The starting design was an 86-residue helical minibinder that lay with its first two helices against a loop-rich surface of the riboflavin biosynthesis protein RibD from Lactobacillaceae. All structures and binding outcomes described here came from computation rather than experiment.

Target sequence: MSSDEQFMQLALAEAAKGGSATWKNPQVGAVIVKDGQLLATGYHHQYGQAHAERDAISKLSNEQLAGATIYVTLEPCFHYGKQPPCSQLLIDSHFARVVVATIDPHQVVGGKGIAQLKAAGIDVEVGLLKDQAEALNRHYFYFYRQQWPWITAKQALSLDGKVAAAPGQATAITNQAARRLVHQERADYHAIVVGAGTVLADDPRLLCETPQLFPPVRVILDRAGRLLDYQDRFVFTDASAPTWLVTTNRAATKVDWPAHVTVKLLQNGDWPELLDYFKEAELQSLYVEGGPAVLTELFQAVPVNQLITYLDPQIIGDQGLAGAQFPAGTAFTHRTVTQLGDDIRIDERNDE

Starting binder sequence: DDDDDDDDDDELLEEIFEIFYEAFALIERLPAESDDDEVIEELKELRGALQTIMFKLEIEGDFKNIDKKEVLADMKQLLEKVRELS

Here is the predicted structure of the unmutated complex.
């Protein structure tokens, strides 16, 4: 591994520290090196706060910066806001060399920041560890390249493929470790999606394991407006996260919902219509937790990028509610299997 | 066109985010420092109010018509309520 690769690996490790706190922003890291010596690191800590480059640069004097190399996991921003863009910041700091892992797919004119750096006489390299940098922000790159959110479906099954002991009955299928991991995984997504049947049967909270600055939107699929008679459900009364009530029933717009509840009307009630709301809001990723009817419909309607299955070895039997029905030949190119005590997590993914 | 107004909006947004992060940090810390259930419940309600304002600003479709000075005033009022509970 070259020294350039080692420093970019460090920048990627710094980027990962941002985690879910970066929200709509990608995780970005920066490393400043001079004469083969690491001078500073930086990363994007939280949505609405300083970019990685500015974080790293703020730790050094102008004399230390001049003639240095900076490694950045994503193309420096070109847009002006209250602060000059990071491309101008790099020029003003007199860096001799900038190494960028990958280009930002979000910028309307990609490569403009890089072109500005080159015009200022800076030596710019692009593409170092590109695949690793893009994998760190898989949802972000998918969203802006495809103009479509990343969709992860999640299911919890008994060994005999059941999701509940009986229709309409809440059942703890998986163990506590699996349920805790599900609640942790929610934080990786901008929205959690369930159907009206799940809300009626389980009265779920749809919250993350730990409080989030920007918790996922709780998206309730209720085309008929069944839940208009159940306004006391947790997702409608608890303001700790936003809730979208997705429906074709216009009567929902006449209800005086709490401020955290927003009605999203669909005309036809199909998935592409719903996903246009996510595209407009720039919500990049969905965690679809079911129930089985929702997952069955989802796999028939749109491409699904990832399927996570939590499998518990119990046998529920013939009276149990069957899991989702998937199209024949449904396949994924990547798989990870993790044991969680007696439970198994199977993560199936297509990268694009 | 509106370049000077855009600079003022960016300053308002930065201040809004600073207040949000200060209030959120207090709300996350204060329940561990209190045994009073009424204070803990009010902090949860204030957290929900702060998050709702930020989601309306950042996600809901009326962003471009929202009065950022009014949002800032609402955020300042919420932060003061959080401080009174500390």
């Amino acid at each position: 591994m070259s020294s350039d690769e080692q420093f970019m690996q460090l920048a990627l490790a710094e980027a990962a520290k941002g985690g879910s706190a970066t929200w709509k922003n990608p995780q970005v890291g920066a490393v400043i090196v001079k004469d083969g010596q690491l001078l500073a690191t930086g990363y994007h800590h939280q949505y609405g706060q300083a970019h990685a480059e500015r974080d790293a640069i703020s730790k050094l004097s102008n004399e230390q910066l001049a003639g240095a190399t900076i490694y950045v996991t994503l193309e420096p921003c070109f847009h002006y806001g209250k602060q000059p863009p990071c491309s101008q910041l790099l020029i003003d700091s007199h860096f001799a060399r900038v190494v960028v892992a990958t280009i930002d797919p979000h910028q309307v004119v990609g490569g403009k920041g890089i072109a500005q750096l080159k015009a200022a006489g800076i030596d710019v390299e692009v593409g170092l560890l590109k695949d690793q940098a893009e994998a760190l922000n898989r949802h972000y790159f998918y969203f802006y390249r495809q103009q479509w959110p990343w969709i992860t479906a999640k299911q919890a099954l008994s060994l005999d493929g059941k999701v509940a002991a009986a229709p309409g009955q809440a059942t703890a299928i998986t163990n506590q470790a699996a349920r805790r991991l599900v609640h942790q995984e929610r934080a990786d997504y901008h929205a959690i999606v369930v159907g009206a049947g799940t809300v009626l049967a389980d009265d779920p909270r749809l919250l993350c394991e730990t409080p989030q600055l920007f918790p996922p939107v709780r998206v309730i699929l209720d085309r008929a407006g069944r839940l208009l008679d159940y306004q006391d459900r947790f997702v409608f009364t608890d303001a700790s996260a936003p809730t979208w009530l997705v429906t074709t029933n216009r009567a929902a717009t006449k209800v005086d919902w709490p401020a955290h509840v927003t009605v999203k009307l669909l005309q036809n009630g199909d998935w592409p219509e719903l996903l246009d709301y996510f595209k407009e809001a720039e919500l990049q990723s969905l965690y679809v937790e079911g129930g089985p009817a929702v997952l069955t419909e989802l796999f028939q309607a749109v491409p699904v990028n990832q399927l996570i299955t939590y499998l518990d070895p119990q046998i529920i039997g013939d009276q149990g509610l069957a899991g989702a029905q998937f199209p024949a030949g449904t396949a994924f190119t990547h798989r990870t299997v993790t044991q969680l005590g007696d439970d198994i997590r199977i993560d199936e993914r297509n990268d694009e | 066109d509106d370049d000077d107004d855009d600079d003022d909006d960016d300053e308002l947004l930065e201040e809004i985010f600073e207040i949000f992060y200060e209030a959120f940090a207090l709300i996350e810390r204060l329940p561990a420092e209190s045994d009073d259930d009424e204070v803990i419940e009010e902090l949860k309600e204030l957290r929900g109010a702060l998050q709702t304002i930020m989601f309306k600003l950042e996600i809901e479709g009326d962003f471009k018509n929202i009065d950022k000075k009014e949002v800032l005033a609402d955020m300042k009022q919420l932060l003061e309520k959080v401080r009174e509970l500390s």

Helix 1 met target K82 through D10 and E11, the target's Q46–Q49 loop through F17 and Y21, and target L213 through F20, Y21 and F24. Helix 2 ran from Q51, hydrogen-bonded to the backbone of target Q212 and L213, to E60, beside target W244, T262 and K264. Each design was made from, and compared with, the best one so far, called the template.

Carrying Y21M and T52I, the binder was predicted to interact with the target far more weakly than the template did. Y21 had rested against target Q46, Q49 and L213 and hydrogen-bonded to the Y47 backbone, whereas methionine touched only Q46. On helix 2, I52 kept target A259 and added H260. Loss of the tyrosine's ring and hydroxyl was the likelier cause, although the substitutions were not separated.

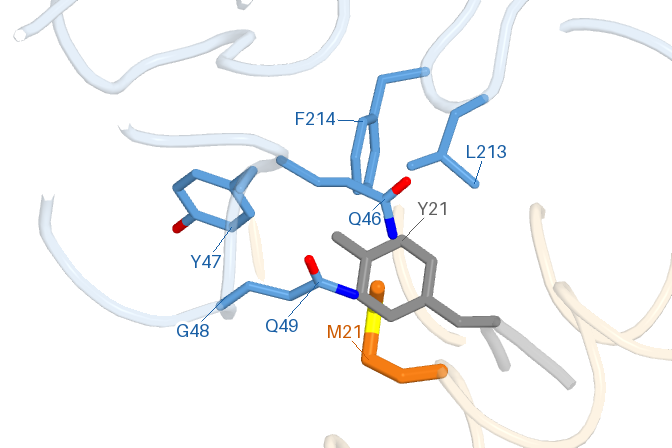
Y21M beside target Q46, Y47, Q49 and L213, with the old side chain in gray, the new one in orange and target residues in blue. Here and below, any dashes link polar atoms that lie close in one sampled model; the description keeps to bonds found in a majority of the models.

Once F24Q, R47Y and E60F were introduced, predicted binding became far weaker, and the binder could not be placed reliably. In the template, F24 had covered target L213, binder R47 had only grazed the surface, and E60 had hydrogen-bonded to target W244 and T262 and formed a salt bridge with K264. Phenylalanine cannot supply those polar interactions, which may account for part of the loss.

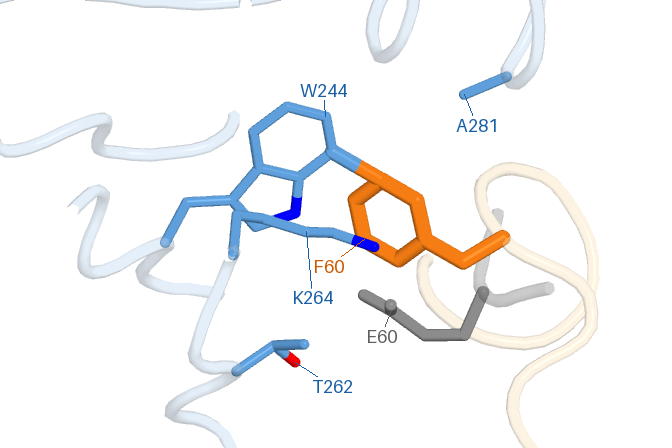
E60F with target W244, T262, K264 and A281.

The R47D/E60D variant lost much of its predicted affinity and likewise had no dependable bound structure. Aspartate keeps the charge of E60 but is one carbon shorter, and may have fallen short of target W244, T262 and K264. The charge reversal at binder position 47, also on helix 2, could have contributed.

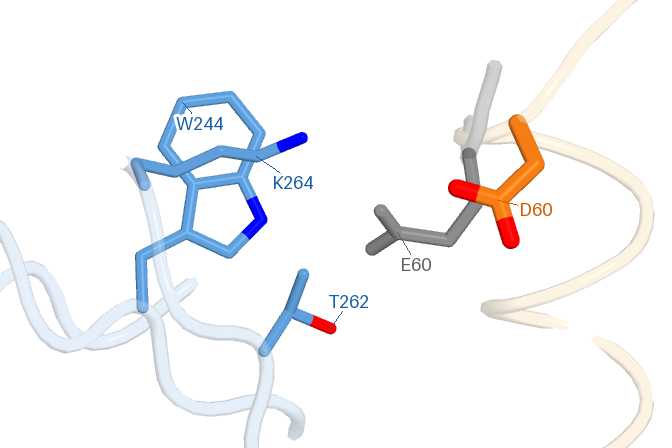
E60D with target W244, T262 and K264.

The computed affinity conferred by F20V and F24M trailed that of the template. F20 had lain across target L213 and F214, but the smaller valine made no lasting contact, while M24 still reached L213. Along the same helix, F17 lost target Y47 and G48, although E18 gained a salt bridge to target K82. This suggested that the hydrophobic patch needed a large side chain at position 20.

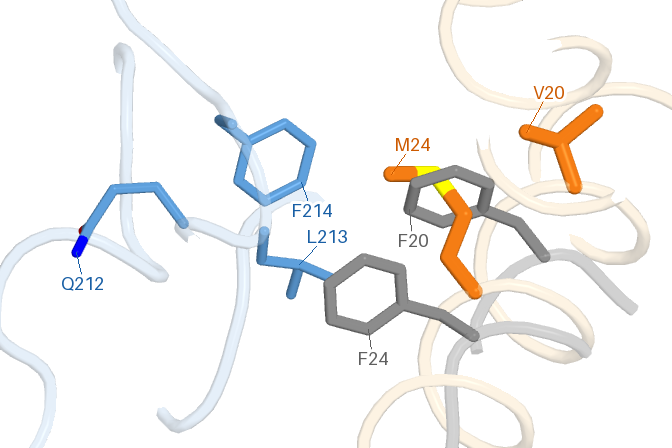
F20V and F24M with target Q212, L213 and F214.

Set against the template, the E45R/E58F variant was predicted to bind more tightly. On helix 2, F58 gave up the glutamate's hydrogen bond to target Y47 but kept the packing against W23 and Y47 and the backbone hydrogen bond to K24. A phenyl ring probably suited these aromatic neighbours better than a carboxylate did. Position 45 had no stable contact before or after, though an effect of its charge could not be excluded. Both substitutions were carried forward.

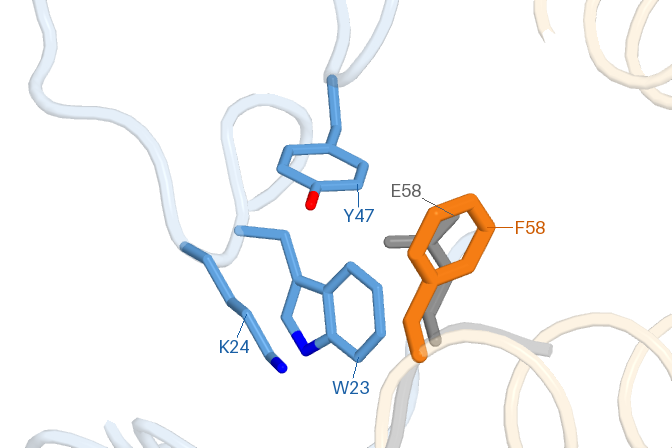
E58F with target W23, K24 and Y47.

With D7P, F24W and F55L, the binder formed a modelled interaction far weaker than that of the new template. F55 had nestled among target W23, F214, P215 and P242, of which leucine retained only P242. Binder W24 stayed on target L213, and P7 lost the aspartate's faint contact with target G81 and K82. Leucine may have been a poor substitute for a flat ring, or proline may have disturbed helix 1.

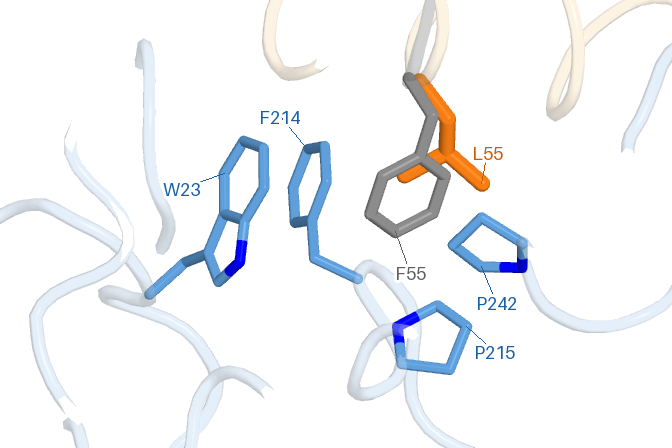
F55L with target W23, F214, P215 and P242.

After G48A, T52I and I59V were introduced into helix 2, the design became a tighter binder in the prediction. The new methyl group of A48 settled on target A239, which glycine had merely brushed, and position 52 exchanged target A259 for P242 and H260. V59 preserved the contacts with target W23, W244 and L283. The added nonpolar packing apparently outweighed the loss of the salt bridge from E60 to target K264. This design became the template.

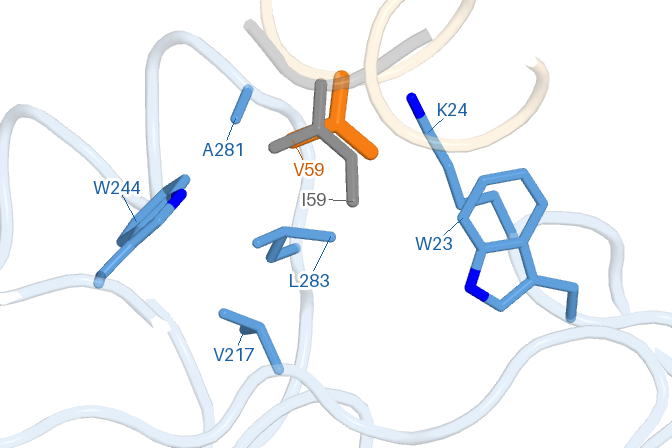
I59V with target W23, W244 and L283.

The D10E/R29E variant kept about the same predicted affinity, and the template was retained. Like aspartate, E10 lay against target K82 and hydrogen-bonded to its backbone, and it also reached G81. Position 29, farther along helix 1, had no persistent partner in either form. Either acidic residue thus seemed acceptable at position 10.

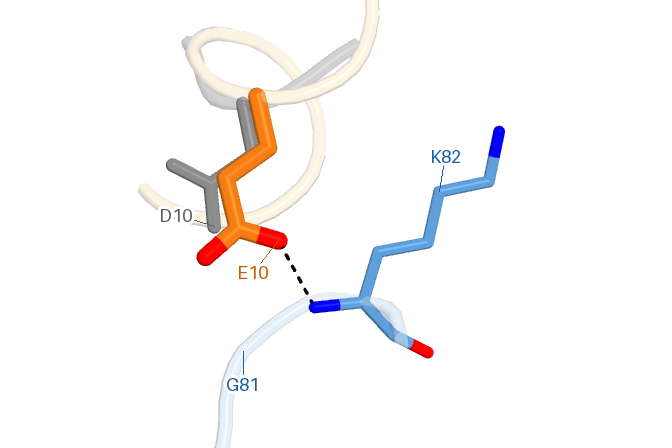
D10E with target G81 and K82.

The affinity expected with E11Q and E60Q fell far below that of the template. Q11 still touched target K82 but could not form the glutamate's salt bridge with it. Q60 abandoned target W244 and T262 for backbone-mediated hydrogen bonds with A259 and K264. The whole binder shifted, separating F20 from target F214 and A48 from target A239. Because glutamine is close to glutamate in size, one or both carboxylates probably helped to position the binder.

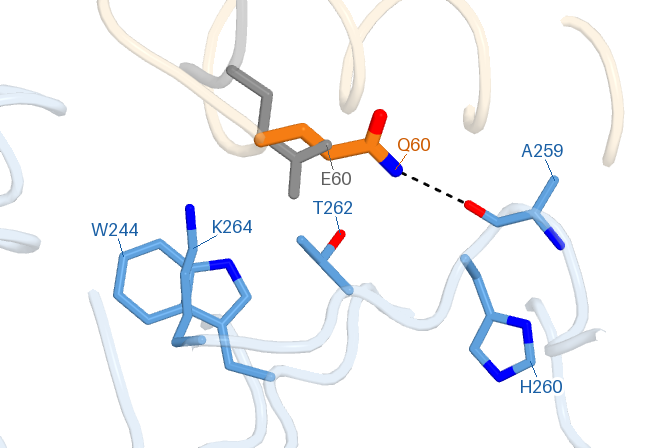
E60Q with target W244, A259, T262 and K264.

Compared with the template, the I52V/V59A/E60P variant was predicted to bind far more weakly, and no trustworthy complex emerged. The substitutions shortened the side chain that had met target P242 and H260, trimmed the one against W23, W244 and L283, and removed the hydrogen-bonding group of E60. Proline may also have distorted helix 2, but these effects could not be told apart.

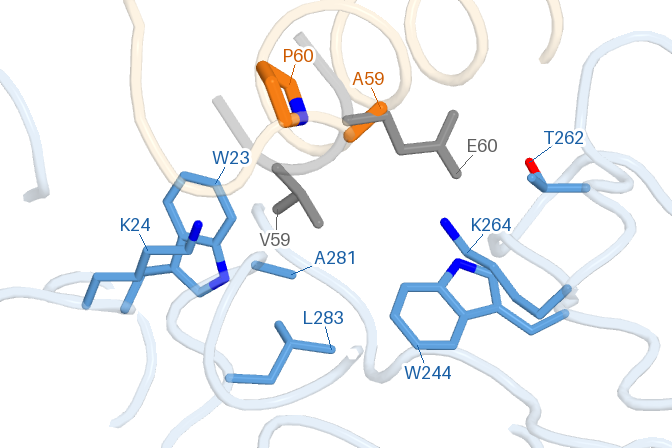
V59A and E60P with target W23, W244, T262 and L283.

Carrying E11M and F55M, the binder made a weaker computed interaction than the template. M11 lost the salt bridge to target K82 and scarcely reached that residue. F55, which in this template lay against target V217, P242 and W244, gave way to a methionine touching W23, F214 and P242. The missing charge pair or the exchange of a rigid ring for a flexible chain could have been responsible.

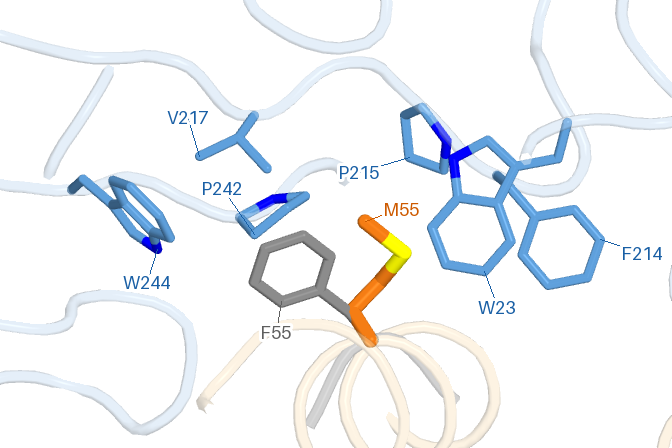
F55M with target W23, F214, V217, P242 and W244.

Once F17L, F55H and K69R were introduced, the design was predicted to be a weaker binder. L17 held target Y47 but lost G48, and H55 kept target P242 without V217 or W244. Position 69, on helix 3, remained out of steady contact. Binder Q51 also traded its hydrogen bonds to the backbone of target Q212 and L213 for the backbone of A239, so the loss may have been spread over both interface helices.

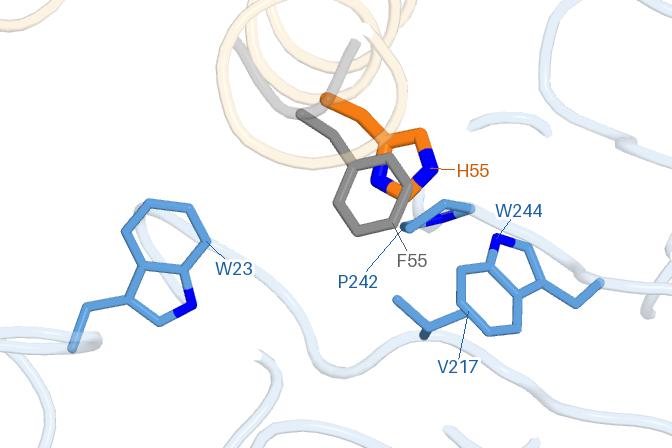
F55H with target W23, V217, P242 and W244.

The I52V/F55L variant suffered a large loss of computed affinity and adopted no well-defined position on the target. Both I52 and F55 had leaned on target P242, and shrinking them together plausibly left the middle of helix 2 poorly supported.

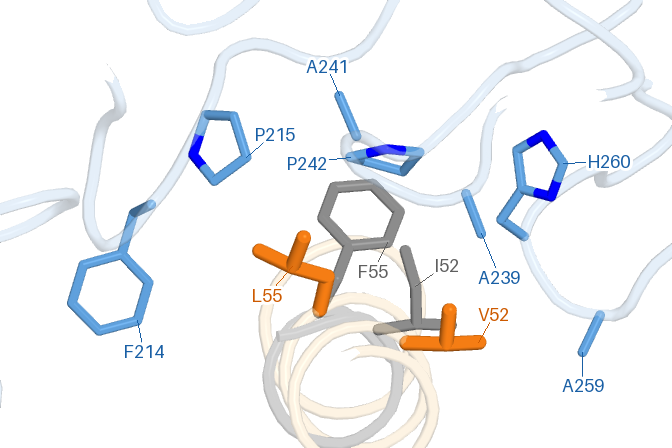
I52V and F55L with target P215, P242, A259 and H260.

The predicted affinity conferred by F17Q, Q51H and F58L lagged far behind the template's. Q17 let go of target Y47 and G48, and L58 exchanged target Y47 for F214 while staying on W23. H51 kept target P215 and the hydrogen bond to the L213 backbone, but not that to Q212. Target Y47 was thus stripped of phenyl rings from both helices, a plausible source of the decline.

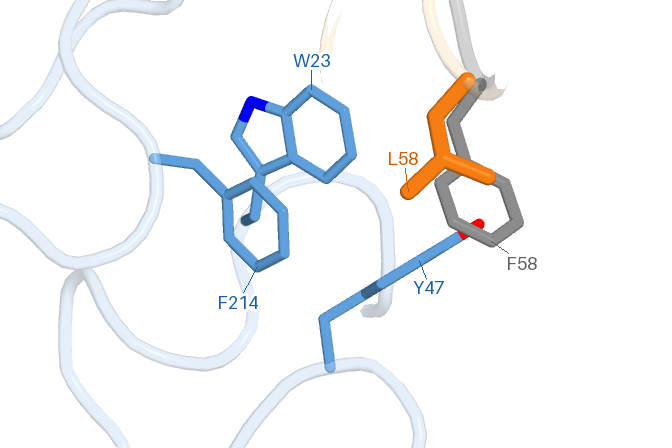
F58L with target W23, Y47 and F214.

Relative to the template, the F17Y/A48P variant was expected to bind far more weakly, and its placement was uncertain. Proline lacks the backbone hydrogen that a helix needs and may have bent helix 2 where A48 had met target A239. Alternatively, the added hydroxyl of Y17 may have fitted poorly against target Y47 and G48.

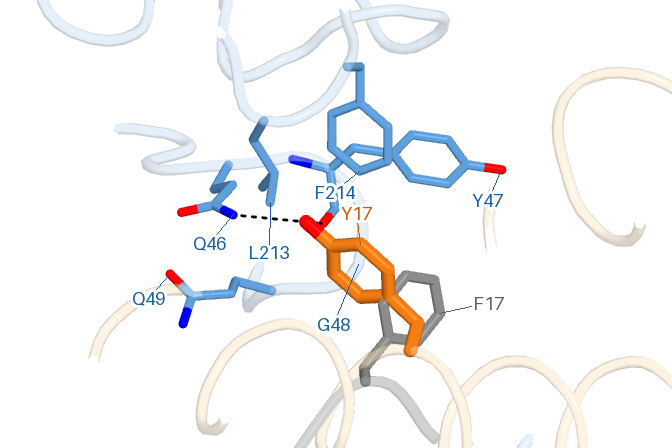
F17Y with target Q46, Y47, G48 and Q49.

With P31I and F55H, the binder formed a stronger modelled interaction than the template, and both substitutions were kept. Position 31, in helix 1, had no stable target contact as either residue, and H55 again retained only target P242. Elsewhere, binder Y21, R47 and I52 gained target F214, P211 and A259, respectively, while V59 lost target W244 and E60 lost its hydrogen bond to target T262. These contacts did not clearly explain the gain. Since F55H had also appeared in a design predicted to be weaker, the outcome seemed to depend on the accompanying substitutions.

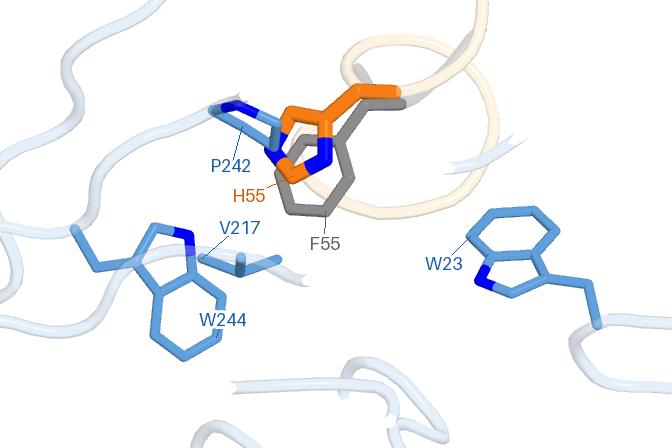
F55H with target W23, V217, P242 and W244.

This last design was the best overall. It combined P31I, E45R, G48A, T52I, F55H, E58F and I59V, had a confidently modelled interface, and was predicted to bind far better than the starting design.

Final binder sequence: DDDDDDDDDDELLEEIFEIFYEAFALIERLIAESDDDEVIEELKRLRAALQIIMHKLFVEGDFKNIDKKEVLADMKQLLEKVRELS

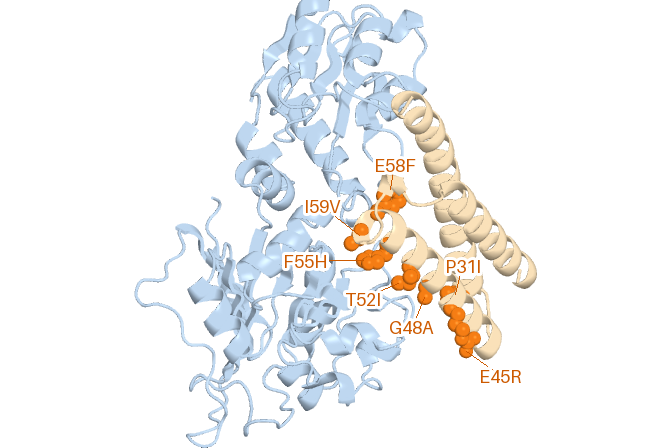
The final complex, with the target in pale blue, the binder in pale orange and side chains that differ from the start as orange spheres.

Because substitutions were always made in groups, the preferences of single positions remained inferences. On helix 1, the predictions favored an aromatic face, with F17 and Y21 against the target's Q46–Q49 loop and F20 and F24 over its L213–F214 patch. They also favored acidic residues near target K82: aspartate or glutamate at position 10, and glutamate at 11.

On helix 2, the predictions favored alanine at 48 against target A239, glutamine at 51 for the backbone of target Q212 and L213, and isoleucine at 52 and a flat ring (phenylalanine or histidine) at 55 around target P242. Farther along, they favored phenylalanine at 58 against target W23 and Y47, a branched nonpolar residue at 59 against target W23 and L283, and glutamate at 60 facing target W244, T262 and K264. Every design that replaced E60 fared far worse. The predictions also argued against proline in helix 2, leucine or methionine at 55, and removing the aromatic rings of helix 1.